# Antibody designs against a Sphingomonas HARE-type domain

The target was the HTH HARE-type domain-containing protein of Sphingomonas sp. Leaf208.

Target sequence (residues named without a prefix): MLDGCGTDNRNDLLIIAIEALLESGKYTGRDIVSAAVALGFKASHAGAILNANRGGNPARHRWQRGVEGVYYLHPVKMAA

Starting antibody Fv (heavy chain H: and light chain L:, each numbered sequentially): VH: QVQLQQPGTDLVKPGASVKLSCKASGYTFFFAVVHWVKQRPGQGLEWIGNILPFFGDTNQNEKFKNKATLTVDKSSSTAYMHLSSLTSEDSAVYYCAISRRGLVYWGQGTTLTVSS VL: DIVMTQSQKFMSTSVGDRVSVTCKASQNVGNNLAWYQQKPGQSPKALIYSASYRYSGVPDRFTGSGSGTDFTLTISDVQSEDLTEYFCEQNSGGRSTFGGGTKLEIK

Predicted starting complex, target first:
């Protein structure tokens, strides 16, 4: 299914998958990396993408690590 | 763009089971989160749970853990909710909804009537 | 669970008026708050996401505001088709809870 998404950018595919996970429930970094590996990504790649987009600034980051290591999405703004 | 098809009504007897369907159109089904929501007549909305099609992973309201089972068929882009041991308390409209990036699209709902 | 409270079950208004529907969360939900409109016999229609952003096609008279625990949906220049029911929803951590609803009625 990932191969039919209309993008070959594996970083973008991984971001999309992580965002879907975080929208659906509560997941730790370990849970997220495990899910990415199940989708065919290397653990190191998943960890790098997870960390690169983590932070407290919603303008710069897609998600943050919260209480007990559970990740959460920053609100996504859609252009009007 | 995103369309969700649910059967309009179902009439079942107490003690039976039913499998409600929610067919999505478009390739976004794979990356979406599919939610199920209950609304009893004249009452508010109650979240049942969700399922993530590309993982098959589910998150459920504990109230419904022993009532509802959520599955997907990725090849047909269809989500299912199985409701067991039906009682009159299960009579309601059941909506599926698809969310992606914080945006939500609702099906038309299935009206389930549990009556002797 | 995070409880969403809409303290007014019914509100009376007139066409052309400005009305505000409120919603209070039992815990801080940040901006993870949506507003829905529901007409009798229909599925919910999404109006606002992330507390303040309108869905495409939603008229400018619908405005969402607030963050954290206190949220408001404001309808300016109320139209006859707006005299229906409105719900808030939080979805922090993927687990949704809904307000009990507020029905706008003609004065």
């Amino acid at each position: 299914m990932l191969d039919g998404c209309g993008t070959d950018n594996r970083n973008d595919l991984l971001i999309i998958a992580i965002e879907a996970l975080l929208e659906s429930g509560k997941y730790t970094g370990r849970d997220i990396v495990s899910a990415a590996v199940a989708l065919g990504f290397k653990a190191s790649h998943a960890g790098a993408i997870l960390n690169a987009n983590r932070g407290g600034n919603p303008a710069r980051h897609r998600w943050q690590r919260g209480v007990e290591g559970v990740y959460y999405l920053h609100p996504v703004k859609m252009a009007a | 763009q995103v369309q969700l098809q649910q059967p309009g009504t179902d009439l079942v007897k107490p003690g039976a089971s039913v499998k409600l369907s929610c067919k999505a159109s478009g390739y976004t089904f794979f990356f979406a989160v599919v939610h199920w929501v209950k609304q009893r007549p004249g009452q508010g909305l109650e979240w049942i749970g969700n399922i993530l099609p590309f993982f098959g992973d589910t998150n459920q309201n504990e109230k419904f853990k022993n009532k509802a089972t959520l599955t997907v068929d990725k090849s047909s882009s269809t989500a299912y909710m199985h409701l067991s041991s039906l009682t009159s308390e299960d009579s309601a409209v059941y909506y599926c909804a698809i969310s992606r990036r914080g945006l939500v699209y609702w099906g038309q709902g299935t009206t389930l009537t549990v009556s002797s | 669970d995070i409880v969403m409270t809409q303290s007014q079950k019914f509100m009376s208004t007139s066409v052309g008026d400005r009305v505000s529907v409120t919603c209070k969360a039992s815990q801080n939900v940040g901006n993870n708050l949506a507003w829905y409109q529901q007409k009798p016999g229909q599925s919910p229609k999404a109006l606002i996401y992330s507390a303040s952003y309108r869905y495409s096609g939603v008229p400018d008279r619908f405005t969402g505001s607030g963050s954290g625990t206190d949220f408001t949906l404001t309808i300016s220049d109320v139209q006859s088709e707006d005299l229906t029911e409105y719900f808030c929803e939080q979805n922090s951590g993927g687990r949704s809870t809904f307000g009990g609803g507020t029905k706008l009625e003609i004065k």

All structures and binding effects described here were predicted by computation, not measured.

## H:Asn50→Val + H:Leu52→Lys + H:Arg100→Phe

In CDR-H2, H:Asn50 hydrogen-bonded to the target's Ser24 backbone and H:Leu52 lay against Leu21 and Ser24; in CDR-H3, H:Arg100 grazed Ile16 and Glu23. These replacements yielded a binder predicted to grip far less firmly than the starting design. It could not be placed reliably. Losing a hydrogen bond and putting charge beside Leu21 were both plausible causes.

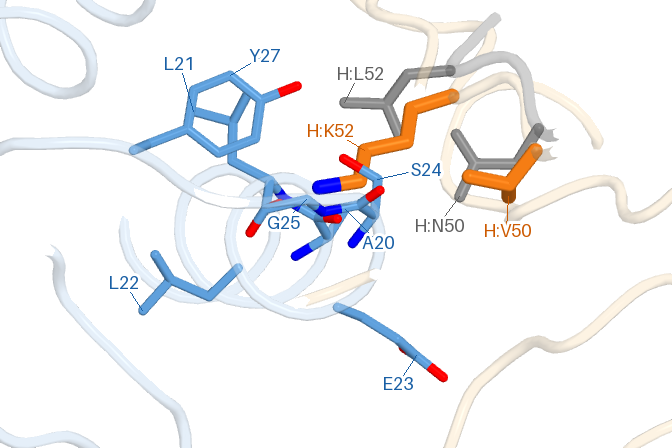
H:Leu52→Lys + H:Asn50→Val overlaid on the earlier pose near Leu21 and Ser24, with old side chains gray, new ones orange and target residues blue. The close-ups each come from a single predicted structure, whose polar contacts are dashed; the description keeps to bonds found in a majority of the models.

## H:Arg100→Lys + L:Tyr49→Trp + L:Tyr53→Phe

H:Arg100 was peripheral, framework residue L:Tyr49 hydrogen-bonded to the Met78 backbone, and L:Tyr53 rested on Lys77. Following these replacements, predicted binding was reduced. L:Trp49 covered Val76 through Met78 but lacked the hydrogen bond, perhaps a poor trade. L:Phe53 only brushed Lys77, as H:Lys100 did Glu23.

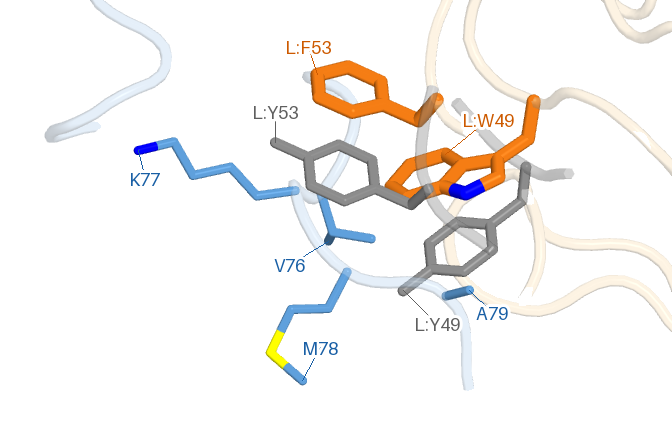
L:Tyr49→Trp + L:Tyr53→Phe beside Val76, Lys77 and Met78.

## H:Phe55→Ile + H:Arg100→Tyr + L:Gly94→Ser

H:Phe55 of CDR-H2 covered Leu21, Ala35 and Leu39, while H:Arg100 and CDR-L3's L:Gly94 made glancing contacts around Glu23. This form was predicted to grip more tightly and became the working design. H:Ile55 and L:Ser94 touched the target lightly, H:Tyr100 met Ile16, and H:Phe30 gained Leu39. The smaller residue at H:55 may have let its neighbors settle closer.

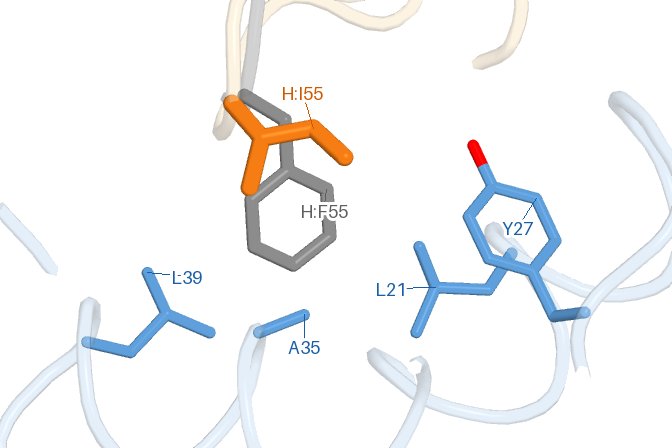
H:Phe55→Ile near Leu21, Tyr27, Ala35 and Leu39.

## H:Phe30→Ile + H:Ser99→Asn + L:Ser50→Asp

H:Phe30 of CDR-H1 spanned Met1, Leu2 and Leu39, H:Ser99 hydrogen-bonded to Glu23, and L:Ser50 touched Pro75. Per the model, the replacements probably lowered affinity. H:Asn99 and L:Asp50 kept those contacts, but H:Ile30 scarcely reached Leu39, suggesting a loss of nonpolar cover. H:Asn50's hydrogen bond and H:Arg101's salt bridge to Glu19 also disappeared.

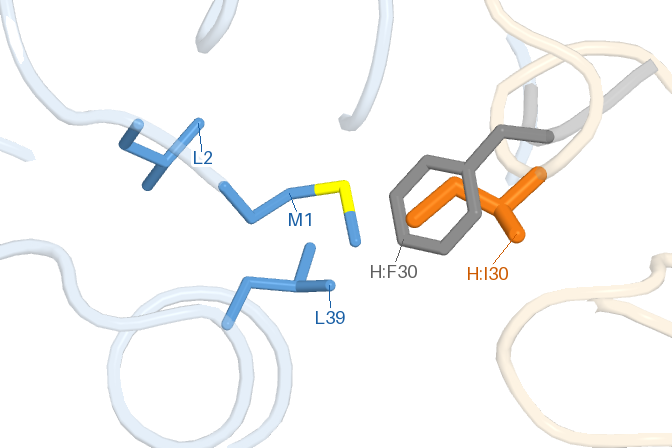
H:Phe30→Ile near Met1, Leu2 and Leu39.

## H:Phe31→Tyr + H:Leu52→Asn + L:Tyr49→Glu

H:Phe31 sat against Leu2, Cys5, Ile16 and Ala17, H:Leu52 against Ala20, Leu21 and Ser24, and L:Tyr49 against Val76 and Met78. As a result of these replacements, predicted affinity fell sharply, and no dependable pose emerged. All three added polarity at largely nonpolar contacts, so any could have contributed.

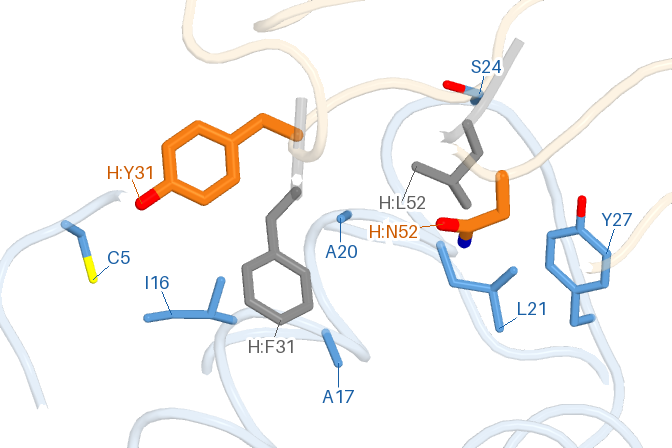
H:Phe31→Tyr + H:Leu52→Asn near Ile16, Ala17, Leu21 and Ser24.

## H:Leu52→Asp + L:Tyr53→Asn + L:Arg54→Met

H:Leu52 lay on the target helix carrying Leu21, whereas the two CDR-L2 residues had no steady contact in the working design. The resulting binder was predicted to grip far less firmly. Its pose was uncertain, but the likeliest cause was a carboxylate shedding water to face a nonpolar patch.

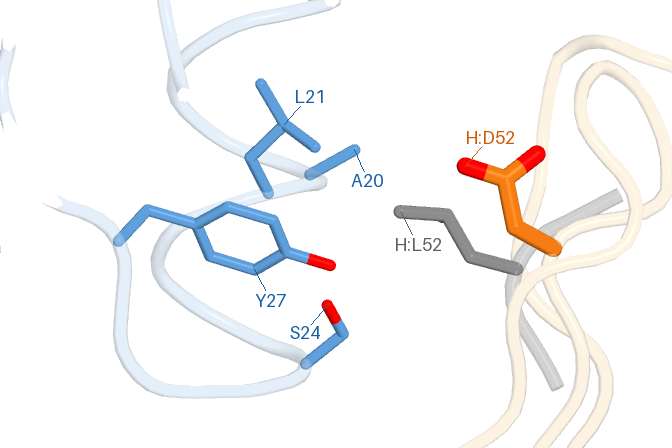
H:Leu52→Asp overlaid on the earlier pose near Ala20, Leu21 and Ser24.

## H:Phe54→Met + L:Asn32→Tyr

H:Phe54 of CDR-H2 contacted Ala17, Leu21 and Leu39; L:Asn32 of CDR-L1 had no steady partner. Following both replacements, predicted binding was enhanced, and this became the working design. H:Met54 kept the same partners, and H:Ile55 gained Leu39. L:Tyr32 hydrogen-bonded to the Leu73 backbone and leaned on Leu73 and Pro75. Either methionine's flexible fit or tyrosine's reach could have helped.

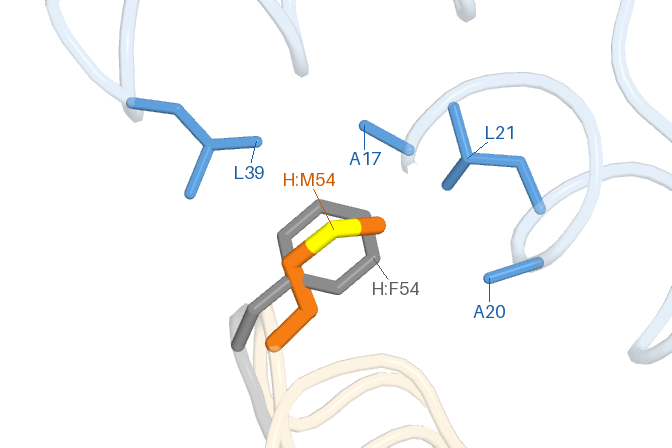
H:Phe54→Met among Ala17, Ala20, Leu21 and Leu39.

## H:Asn50→Thr + H:Met54→Ile + H:Asn59→His

Both asparagines hydrogen-bonded to the Ser24 backbone, and H:Met54 touched Ala17, Leu21 and Leu39. This form was predicted to grip less tightly. Both bonds to Ser24 were gone, and the branched H:Ile54 missed Leu21. A new hydrogen bond from H:His59 to Tyr27 apparently did not compensate.

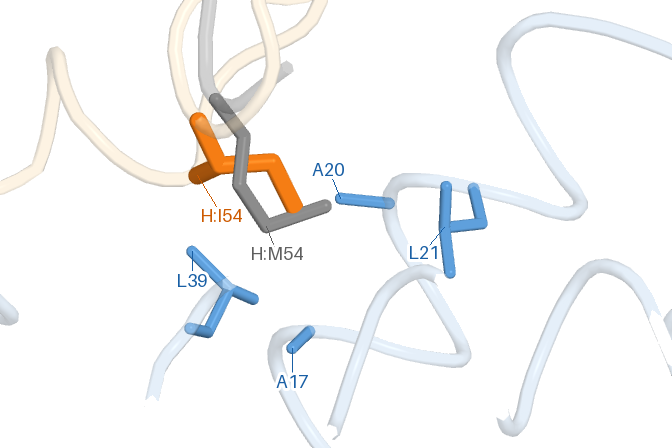
H:Met54→Ile near Ala17, Leu21 and Leu39.

## H:Ile55→Leu + H:Leu103→Arg

H:Ile55 nestled against Leu21, Ala35 and Leu39, and H:Leu103 of CDR-H3 against Met78. Per the model, the pair probably lowered affinity greatly. With no trustworthy pose, altered branching at H:55 could not be distinguished from added charge at H:103 as the cause.

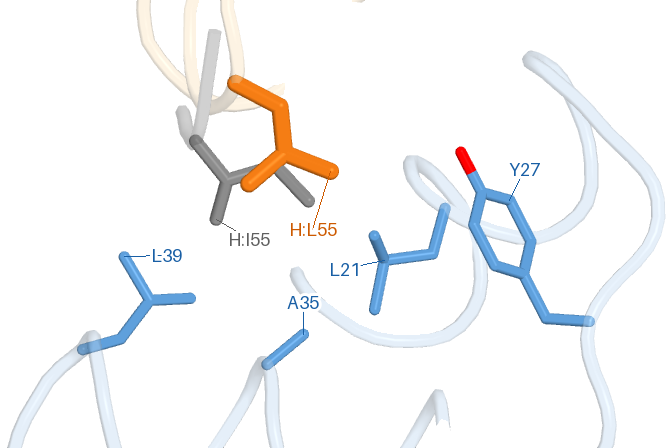
H:Ile55→Leu near Leu21, Ala35 and Leu39.

## H:Tyr100→Arg + L:Ser94→Gly

These replacements restored two starting residues. H:Tyr100 by now only skimmed Glu23, and L:Ser94 rested on Gly25. Predicted affinity increased, making this the working design. Both restored residues touched the target lightly and H:Arg101 gained Met78, which hardly explained the improvement. The reversal suggested that H:Ile55 had been the useful part of the earlier triple replacement.

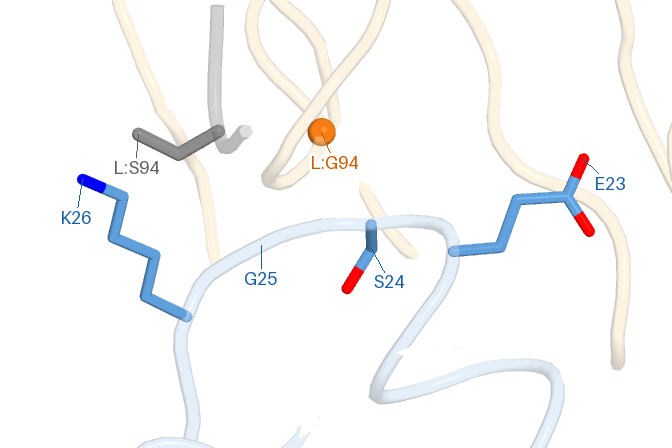
L:Ser94→Gly beside Glu23, Ser24, Gly25 and Lys26.

## H:Ser99→Arg + H:Leu103→Arg

H:Ser99 hydrogen-bonded to Glu23, and H:Leu103 touched Met78 and Ala80. The new binder was predicted to grip about as firmly as the working design, which was retained. H:Arg99 only grazed Glu23, while H:Arg103 kept Met78, probably through its aliphatic stem. That tolerance pointed to H:Leu55 as the earlier liability, although the backgrounds differed.

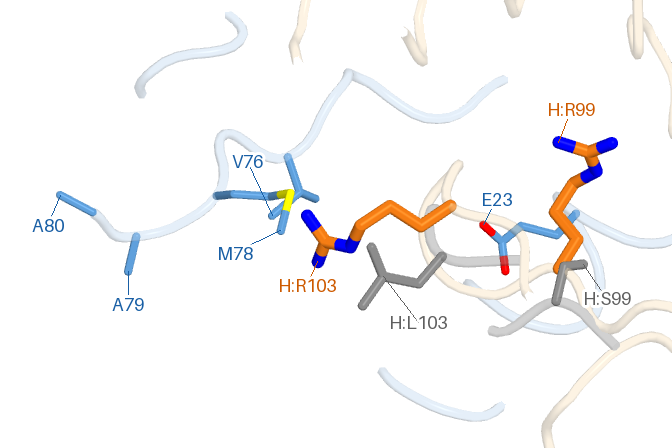
H:Leu103→Arg + H:Ser99→Arg near Glu23, Met78 and Ala80.

## H:Met54→Phe + H:Leu103→Val + L:Tyr53→Leu

H:Met54 lay among Ala17, Ala20, Leu21 and Leu39, H:Leu103 on Met78 and Ala80, and L:Tyr53 on Lys77. Following these replacements, predicted binding was greatly reduced. Of those contacts only Ala80 was lost, but H:Ile55 left Leu21 and H:Asp57 lost its hydrogen bond to Tyr27. The rigid ring may have displaced its CDR-H2 neighbors.

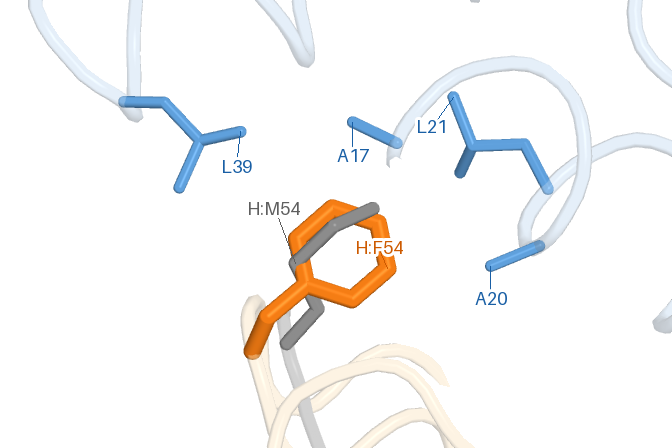
H:Met54→Phe among Ala17, Ala20, Leu21 and Leu39.

## H:Asp57→Glu + L:Ser92→Tyr

H:Asp57 hydrogen-bonded to Tyr27, while L:Ser92 had no steady contact. This form was predicted to grip about as tightly and was not kept. The longer H:Glu57 lost the bond and L:Tyr92 reached Lys26, so the effects may have cancelled, or both been small.

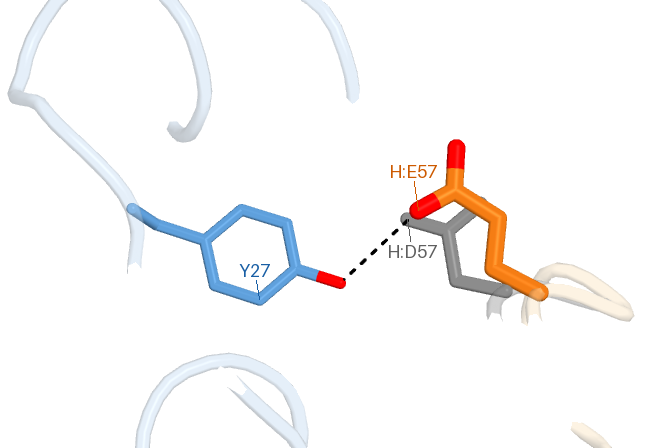
H:Asp57→Glu beside Tyr27.

## H:Leu52→Ser + H:Arg100→His + L:Gly94→Asn

H:Leu52 covered Ala20, Leu21 and Ser24, while the other two made faint contacts around Glu23. Per the model, the replacements probably lowered affinity severely. H:His100 and L:Asn94 formed backbone-mediated hydrogen bonds with Glu23 and Lys26, respectively, but H:Ser52 made no steady contact and H:Asp57 released Tyr27. The new bonds seemingly could not replace leucine's packing.

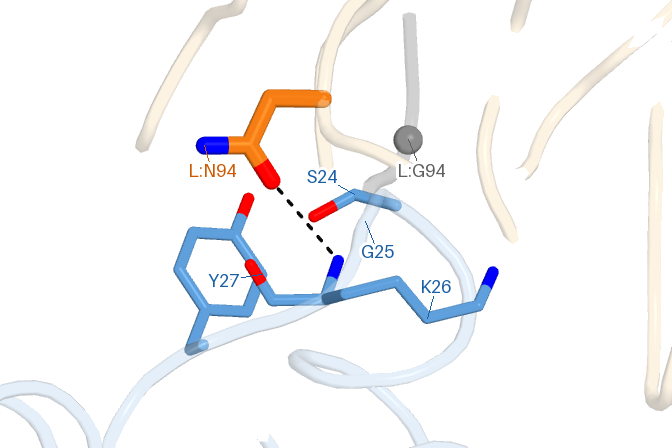
L:Gly94→Asn near Gly25 and Lys26, with the old binder overlaid on the new pose.

## H:Leu103→Lys + L:Tyr32→Asp

H:Leu103 touched Met78 and Ala80, and L:Tyr32 hydrogen-bonded to the Leu73 backbone. Predicted affinity roughly held, and the working design stayed. H:Lys103 kept Met78, much as arginine had, but L:Asp32 had no steady partner. The tyrosine thus looked dispensable, hinting that H:Met54 had driven their shared gain.

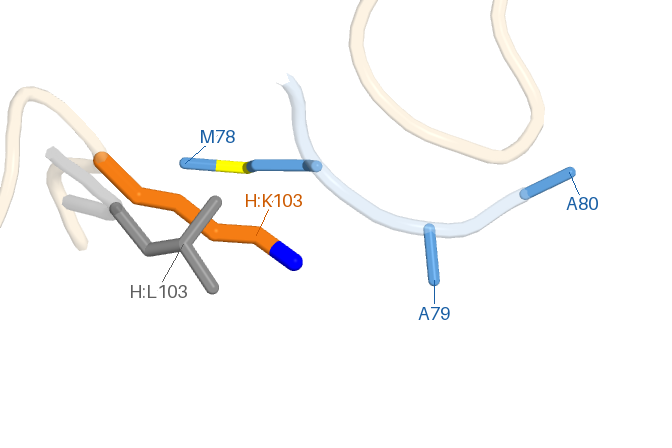
H:Leu103→Lys near Met78 and Ala80.

## H:Met54→Tyr + H:Leu103→Gln

H:Met54 occupied the patch between Ala17 and Leu39, and H:Leu103 met the target's tail. The pair yielded a binder predicted to grip far less firmly. H:Tyr54 hydrogen-bonded to the Ala17 backbone but lost Ala20, H:Gln103 disengaged, and H:Arg101 and L:Tyr49 lost interactions with Met78. Either a poorly fitting ring or the loosened tail could have been responsible.

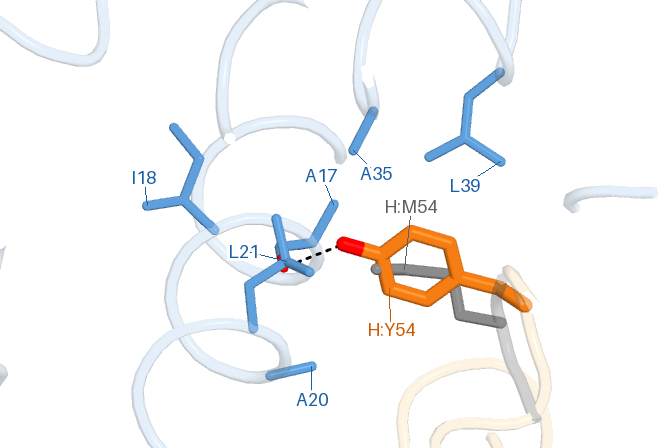
H:Met54→Tyr near Ala17, Ala20, Leu21 and Leu39.

## H:Met54→Tyr + L:Tyr32→Asp

H:Met54 contacted Ala17, Ala20, Leu21 and Leu39, and L:Tyr32 bonded to Leu73. Following these replacements, predicted binding was greatly reduced. H:Tyr54 again bonded to Ala17 but lost Ala20 and Leu21, H:Asp57 lost Tyr27, and L:Asp32 found no partner. Since L:Asp32 had been tolerated before, the bulky tyrosine was the likely cause.

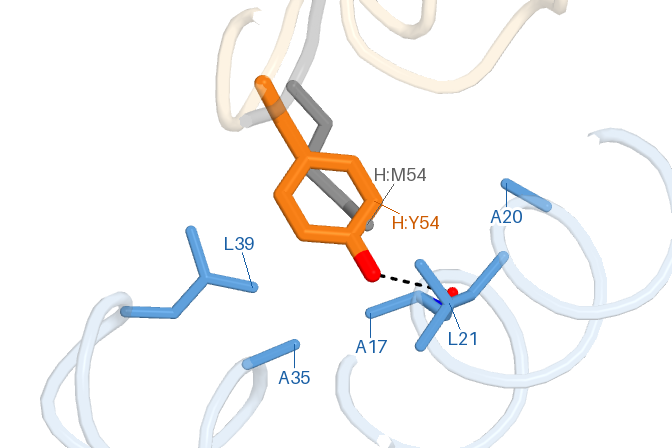
H:Met54→Tyr beside Ala17, Leu21, Ala35 and Leu39.

## The final design

The best design overall carried H:Phe54→Met + H:Phe55→Ile + L:Asn32→Tyr. It had a confidently modelled interface and was predicted to bind far better than the start.

Final sequence: VH: QVQLQQPGTDLVKPGASVKLSCKASGYTFFFAVVHWVKQRPGQGLEWIGNILPMIGDTNQNEKFKNKATLTVDKSSSTAYMHLSSLTSEDSAVYYCAISRRGLVYWGQGTTLTVSS VL: DIVMTQSQKFMSTSVGDRVSVTCKASQNVGNYLAWYQQKPGQSPKALIYSASYRYSGVPDRFTGSGSGTDFTLTISDVQSEDLTEYFCEQNSGGRSTFGGGTKLEIK

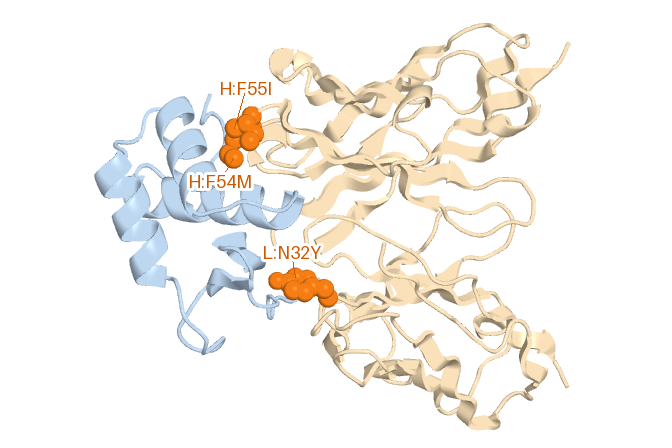
The final complex, with the target pale blue, the binder pale orange and side chains that differ from the start as orange spheres.

## What the target wanted

The predictions favored closely fitted nonpolar side chains over the target's Ala17, Ala20, Leu21 and Leu39: leucine at H:52, flexible methionine at H:54 and isoleucine at H:55, flanked by phenylalanines at H:30 and H:31. Around this core, they favored keeping the hydrogen bonds from H:Asn50 and H:Asn59 to Ser24 and from L:Tyr49 to Met78. CDR-H3 met Glu23, while H:103 could accept a long, positively charged side chain that still reached Met78.

The predictions argued against polar or charged residues at H:52, aromatic rings at H:54 and, more tentatively, leucine at H:55. New hydrogen bonds did not rescue designs that lost core packing. Because no replacement was tested alone, these preferences remained inferences from combinations.